Substitutions in a nanobody designed against a DUF86 protein

The target was a DUF86 domain-containing protein from Pseudomonadota, or possibly a single domain of it.

Target sequence: MARNDQERITDILAAISDIRSDTDGLIFEAFAANPTRVRSVLFSIGIIGEAAKGLGPDFKAAHPEIPWRAMAGIRDRIVHEYFRLNVRRIWEVVTDDLDSLESVLRAAIR

Starting nanobody: ELQLVESGGGLVQAGGSLTVSCAASGFTSSIYVMGWSRQAPGKERELVAAIYSNGITYYADTVKGRFTISRDNAKNTLYLQMNSLKPEDTAMYYCAADTDVDISLLKPRFDYWGQGTQVTVSG

Predicted starting complex, target first:
């Protein structure tokens, strides 16, 4: 695995950790009522998308179960379409997506 | 209001091909992502493929290389071309759409669903 890929994976794992820290102990209603945490989580989701954009083609081909092209576009979607963002969708990333992505990435750096 | 109507399902032999379609009406200019999910009897609904408004696609591992999603924006129609069909592909196939910006890391999520079209693969 290329050194650049390891750095991007580390960035993604750090962003996942930040999201978990920002949402620890919360239910959706408390999260949605806290715009500082909502914006922080949204920013971290954008970091994940940007870091994924930087992963090499061989690494992405080795993990075809991850939608790398769609993920790479996330930050652009946030920046250009934020009026259409739904806080429930942000929360669903927190509750549904992080564990699987983290598991794949941690296995890759072992 | 946003309405999705599937068609093109049917019975097909293993190894065969089939195309299902989904006609969209209503707030079609607001659609951000469309996709196909399927549900076999006794199983949970599974996302099969999705296509974003910018043309980027997603495929489940179980269909990658065999299925192709496409969208004709002029006709507001979503297609799923299914090749090399297997008995395990037997399911009700649902068209789905969302108007919210999709920031999902793994699979898009959908608020609007069609009634489904049955695909049965025998052999």
């Amino acid at each position: 695995m290329a050194r650049n890929d390891q750095e991007r994976i580390t960035d993604i794992l750090a962003a996942i950790s930040d999201i978990r820290s920002d949402t620890d102990g919360l239910i959706f209603e408390a999260f949605a009522a806290n715009p500082t945490r909502v914006r922080s989580v949204l920013f971290s989701i954008g970091i994940i998308g940007e870091a994924a954009k930087g992963l090499g083609p061989d690494f992405k081909a080795a993990h075809p179960e991850i939608p790398w092209r769609a993920m790479a576009g996330i930050r652009d979607r946030i920046v250009h379409e934020y009026f259409r963002l739904n806080v429930r969708r942000i929360w669903e990333v927190v509750t549904d997506d992080l564990d699987s992505l983290e598991s794949v990435l941690r296995a890759a750096i072992r | 209001e946003l309405q999705l109507v599937e068609s093109g399902g049917g019975l097909v032999q293993a190894g065969g091909s089939l195309t299902v379609s989904c006609a969209a009406s209503g707030f079609t200019s607001s659609i951000y992502v469309m996709g196909w999910s399927r549900q076999a009897p006794g199983k949970e609904r599974e996302l099969v493929a999705a296509i974003y408004s910018n043309g980027i696609t997603y495929y489940a591992d179980t269909v990658k290389g065999r299925f192709t999603i496409s969208r004709d924006n002029a006709k507001n129609t979503l297609y799923l071309q299914m090749n090399s069909l297997k008995p395990e592909d037997t399911a009700m196939y649902y068209c789905a759409a969302d108007t919210d910006v999709d920031i999902s890391l793994l699979k898009p999520r959908f608020d609007y669903w069609g009634q489904g079209t049955q695909v049965t693969v025998s052999g």

The site on the target was mostly helical. It combined aliphatic residues, including Ile48, Ile74, Ile78, Ile90 and Val93, with the basic Arg77, Arg84 and Arg89 and the acidic Glu81, Glu92, Asp96 and Asp97.

All structures and outcomes here came from computation, and none was measured at the bench. Nanobody residues are numbered sequentially, without an antibody scheme. Each mutant was built on the best design so far, the template, and compared with it. The first template was the starting nanobody, which could not be placed on the target with confidence.

1. Phe110→Tyr, in CDR3, appeared detrimental to predicted binding. Neither version gave a reliable complex, so no contact could explain the cost of the added hydroxyl. Phe110 stayed.

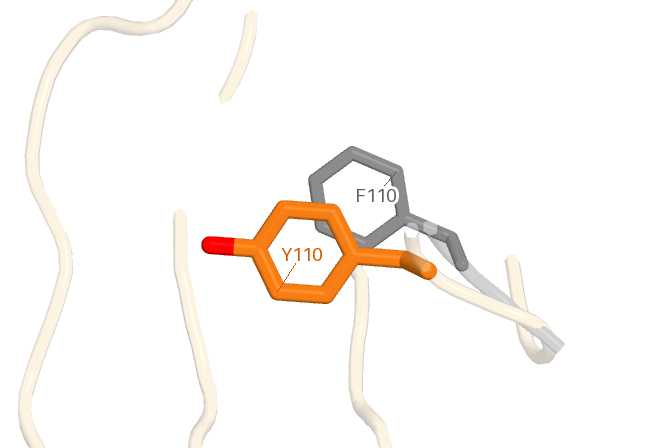
Phe110→Tyr, with no target residue near enough to draw; close-ups show the old side chain in gray, the new one in orange and target residues in blue. Each close-up shows one of several predicted models, with close polar atoms joined by dashes; the description keeps to bonds found in a majority of the models.

2. Checked in silico, Ser53→Arg in CDR2 looked like an upgrade. The nanobody now took up a defined position, with Arg53 forming a salt bridge to the target's Glu81 while lying near the like charge of its Arg84. With no earlier pose for comparison, the gain could not be pinned on that bridge. This mutant became the template.

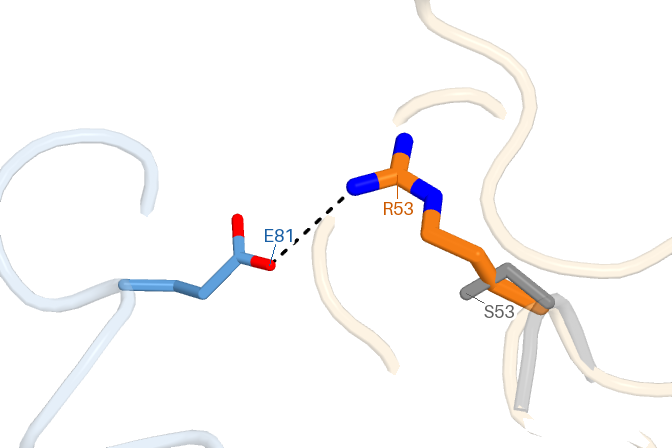
Ser53→Arg, shown with target Glu81.

3. For the Ser104→Tyr mutant, in CDR3, predicted affinity declined. The serine had only grazed the target's Ile74, Val93 and Asp97, and with tyrosine the placement became uncertain. There was probably too little room for a ring, and serine was kept.

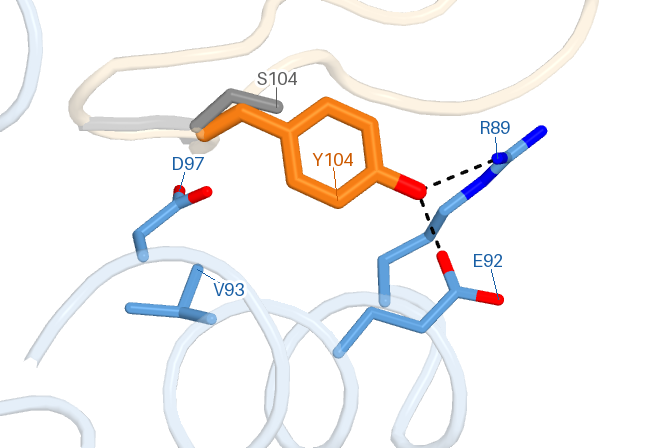
Ser104→Tyr, with target Arg89, Glu92, Val93 and Asp97.

4. Arg53→Asp, in CDR2, appeared inconsequential for modelled binding. The bridge to target Glu81 gave way to a glancing contact with target Arg77, and the nanobody's Ile103 stopped resting against target Ile78. Tolerance of a charge reversal suggested that the bridge was dispensable in this template. Arg53 nevertheless stayed.

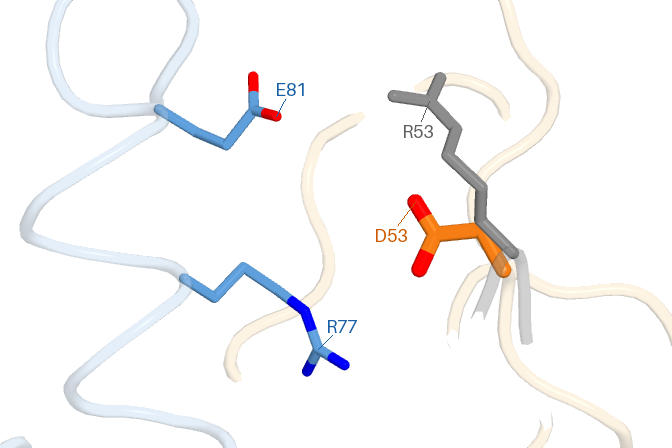
Arg53→Asp, with target Arg77 and Glu81.

5. When modelled, Leu105→Tyr in CDR3 looked like a downgrade. The leucine had nestled among the target's Ile48, Met71, Val93 and Asp97, with a backbone hydrogen bond to Asp97. Tyrosine gave no dependable complex, plausibly because its ring did not fit this largely hydrophobic recess. Leucine was retained.

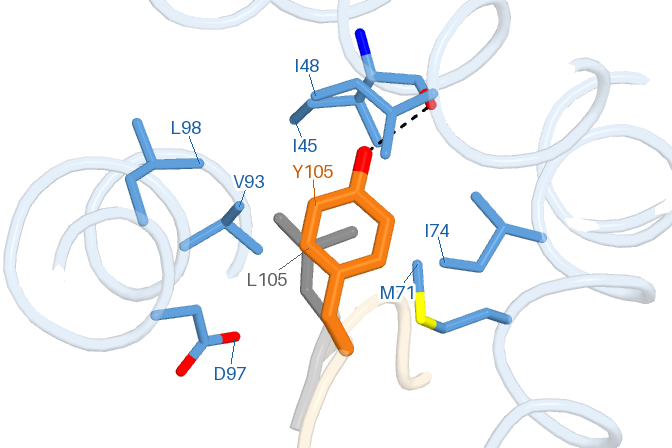
Leu105→Tyr, with target residues including Ile48, Met71, Val93 and Asp97.

6. For the Leu105→Phe mutant, computed affinity fell steeply. The defined pose vanished again, along with leucine's packing against target Ile48, Met71 and Val93. Since phenylalanine has no hydroxyl, the shared problem was probably the bulk and flat shape of the ring. The template was unchanged.

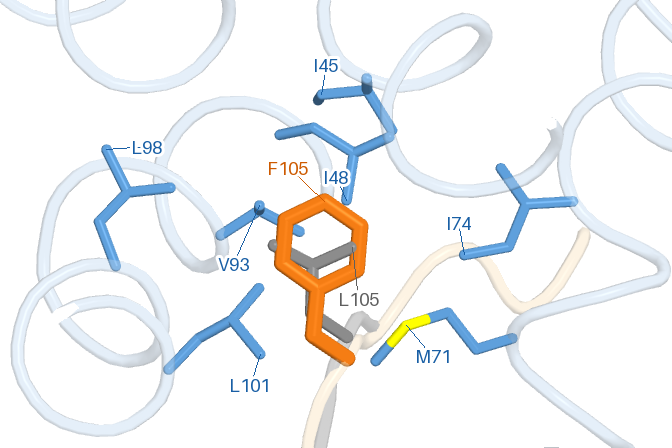
Leu105→Phe, with target residues including Ile45, Ile48, Met71 and Val93.

7. Ile103→Phe, in CDR3, appeared harmful to predicted binding. Ile103 had sat against three target isoleucines, Ile74, Ile78 and Ile90, whereas the mutant could not be placed reliably. This aliphatic cluster seemed to need a matching shape as well as hydrophobicity, and isoleucine stayed.

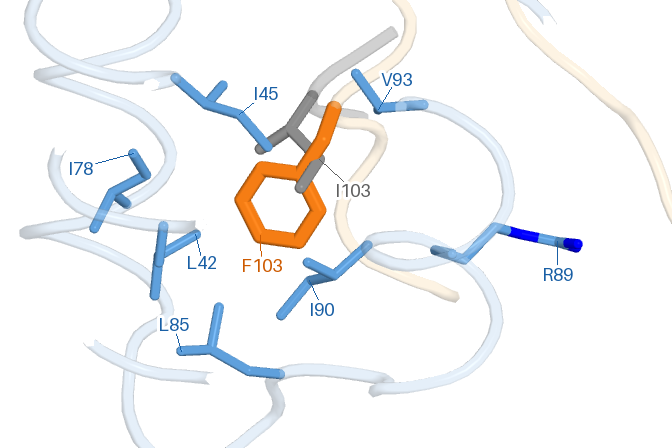
Ile103→Phe, with target residues including Ile78, Leu85, Ile90 and Val93.

8. In silico, Asp100→Gly in CDR3 looked like a step down. The aspartate had lain against the target's Asn86 and Arg89, hydrogen bonding to the first and forming a salt bridge with the second. Glycine left the pose unresolved, presumably through loss of that polar anchor and perhaps a looser loop. It was dropped.

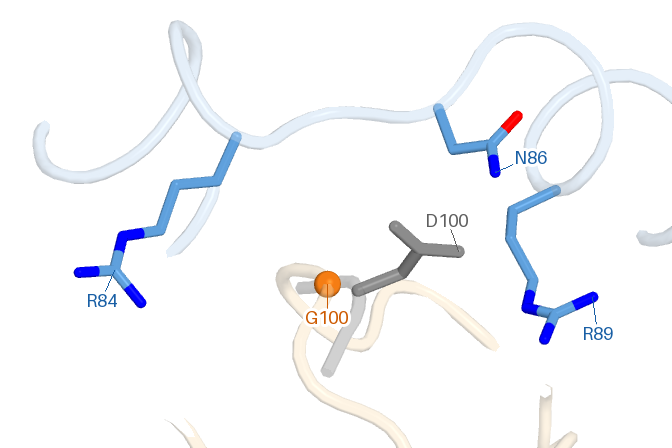
Asp100→Gly, with target Arg84, Asn86 and Arg89.

9. For the Arg109→Tyr mutant, in CDR3, expected affinity declined. Arg109 had formed salt bridges with the target's Glu92, Asp96 and Asp97, while also leaning on Glu92 and hydrogen bonding to its backbone. Tyrosine offered these acids no countercharge, a likely reason that no clear complex emerged. Arginine was kept.

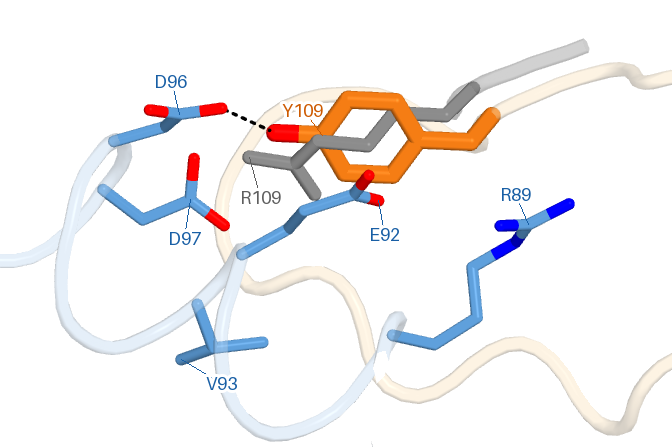
Arg109→Tyr, with target residues including Glu92, Asp96 and Asp97.

10. Val101→His, in CDR3, appeared severely detrimental to modelled binding. Valine had fitted against the target's Arg77, Glu81, Arg84 and Leu85, probably using the nonpolar stems of the charged residues. Histidine produced no trustworthy pose and may have been too large and polar for that space. Valine remained.

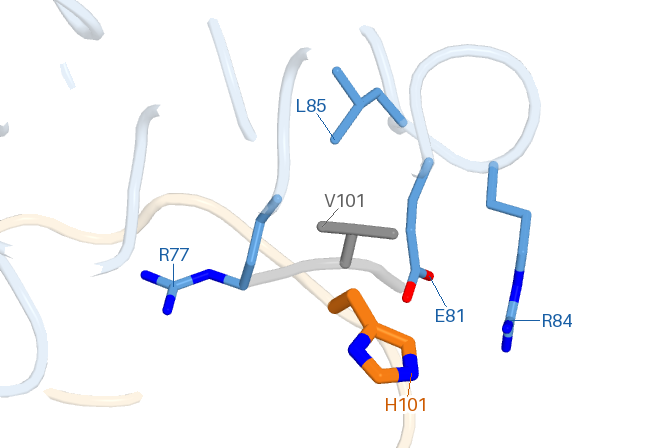
Val101→His, with target Arg77, Glu81, Arg84 and Leu85.

11. Checked computationally, Leu106→Asp in CDR3 looked like a major downgrade. Leucine had rested against target Asp97, and the mutant had no well-defined position. Trading that packing for a carboxylate beside another carboxylate would be expected to cause repulsion. The substitution was discarded.

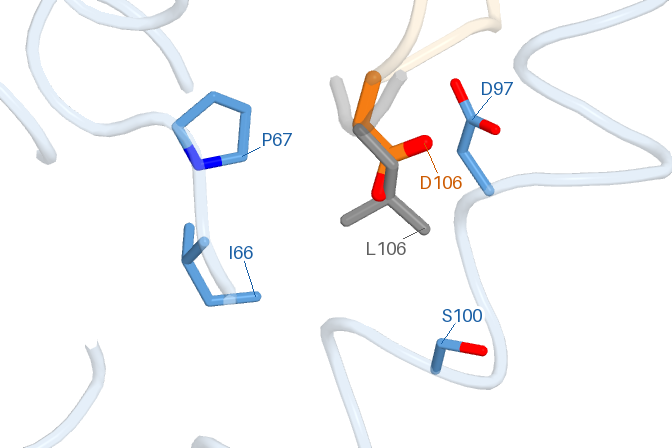
Leu106→Asp laid onto the template's pose, with target Ile66, Pro67, Asp97 and Ser100.

12. For the Arg109→Gln mutant, predicted affinity dropped. Glutamine can donate hydrogen bonds but cannot replace the salt bridges to target Glu92, Asp96 and Asp97, and the placement became doubtful. Together with the tyrosine result, this pointed to a need for positive charge, perhaps with arginine's reach. Arg109 stayed.

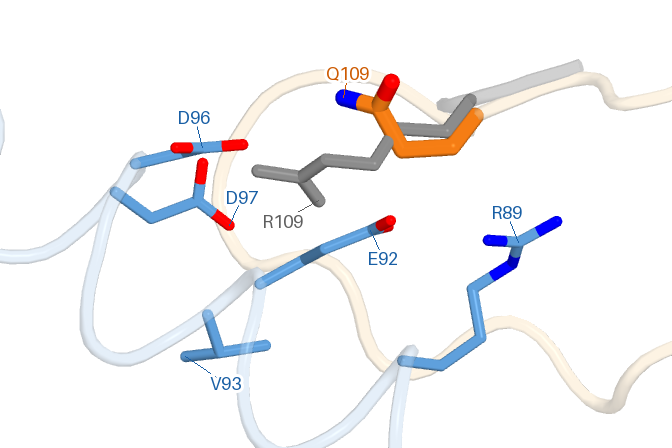
Arg109→Gln, with target residues including Glu92, Asp96 and Asp97.

13. Lys107→Gly, in CDR3, appeared strongly beneficial to predicted binding. Lysine had made no persistent contact, and glycine merely brushed target Pro67. Elsewhere in the loop, however, the nanobody's Asp102 gained a salt bridge to target Arg77. Glycine's backbone freedom, or removal of the long charged side chain, may have let the loop settle better. This mutant became the template, carrying Arg53 and Gly107.

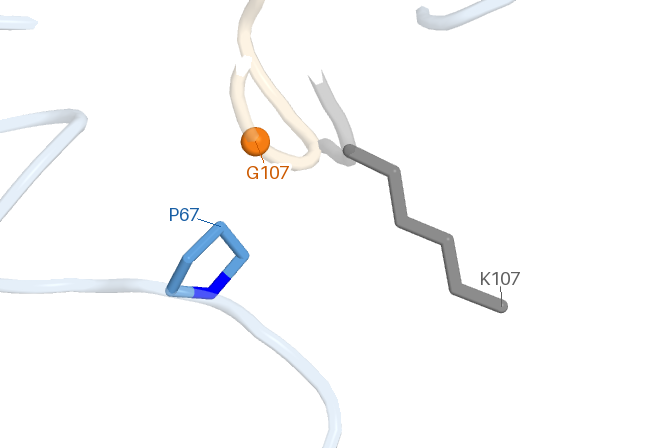
Lys107→Gly, with target Pro67.

14. When modelled, Asp98→Ser in CDR3 looked like a wash. Aspartate had formed a salt bridge with target Arg89, while serine made no lasting contact. That bridge apparently contributed little on balance, perhaps because the nanobody's Asp100 also paired with the same arginine. The template kept Asp98.

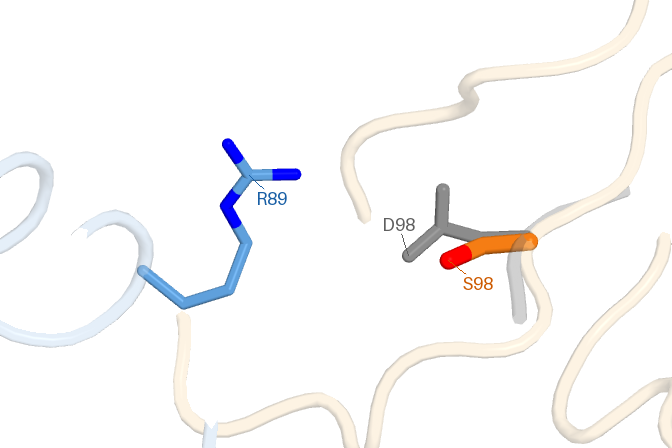
Asp98→Ser, with target Arg89.

15. For Arg53→Asp, now made on the Gly107 template, computed affinity declined. The bridge to target Glu81 was lost, and aspartate found no stable partner. The nanobody also lost the packing of Tyr32 on target Glu81, and both the Tyr52 contact and the Asp102 bridge with target Arg77. The contrast with mutant 4 suggested that position 53 mattered more once this network had formed. Arg53 was retained.

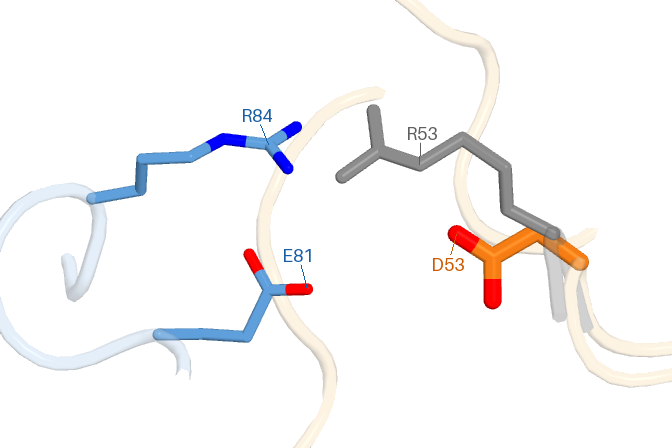
Arg53→Asp, with target Glu81 and Arg84.

16. Asp98→Leu, in CDR3, appeared highly beneficial to modelled binding. The salt bridge to target Arg89 was replaced by a faint contact. The nanobody also lost Tyr32's packing on target Arg77, along with Thr99's backbone hydrogen bond and Val101's packing at target Arg84. These contacts did not explain the gain. Serine had removed the charge without benefit, so leucine's bulk or hydrophobicity may have helped shape the loop. The substitution was kept.

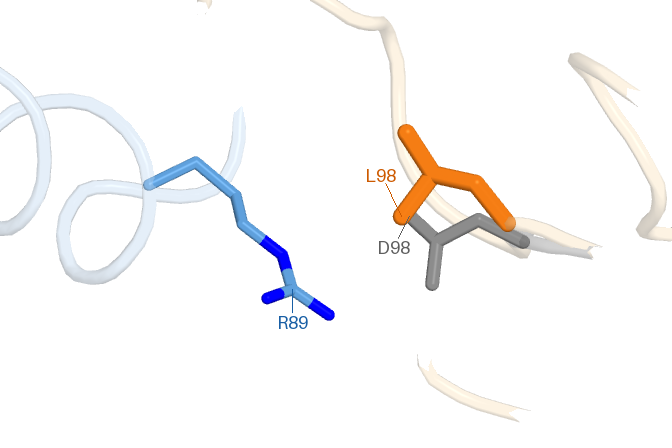
Asp98→Leu, with target Arg89.

Mutant 16 was the best design overall, combining Ser53→Arg, Asp98→Leu and Lys107→Gly. It was predicted to bind far better than the starting nanobody, through a confidently modelled interface.

Final nanobody: ELQLVESGGGLVQAGGSLTVSCAASGFTSSIYVMGWSRQAPGKERELVAAIYRNGITYYADTVKGRFTISRDNAKNTLYLQMNSLKPEDTAMYYCAALTDVDISLLGPRFDYWGQGTQVTVSG

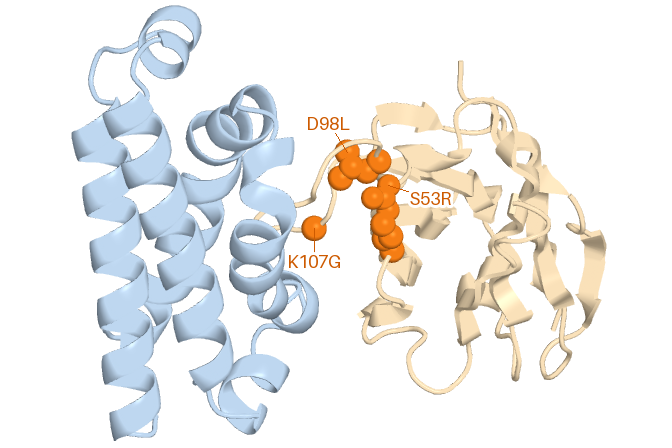
The final complex, with the target in pale blue, the nanobody in pale orange and the side chains that differ from the start as orange spheres.

For this target, the predictions favored an interface carried by CDR3, with aliphatic side chains at its center. Val101 lay against target Arg77, Glu81 and Leu85; Ile103 against target Ile74, Ile78 and Ile90; Leu105 against target Ile48, Val93 and Asp97; and Leu106 against target Asp97. Around these they favored complementary charges: Asp100 for the target's Asn86 and Arg89, and Arg109 for its Asp96 and Asp97. The nanobody's Asp102 and Asp111 bridged to target Arg77 and Arg89, respectively, and its Tyr52, Tyr58 and Asp61 added packing, although none of these positions was varied.

The predictions also favored glycine at nanobody position 107 and leucine at 98, both of which scarcely met the target. Arginine was preferred to aspartate at 53 once Gly107 was present, though it was not among the final contacts. They disfavored aromatic rings at 101, 103, 104 and 105, an acid at 106, tyrosine at 110, and loss of the charged side chain at 100 or 109.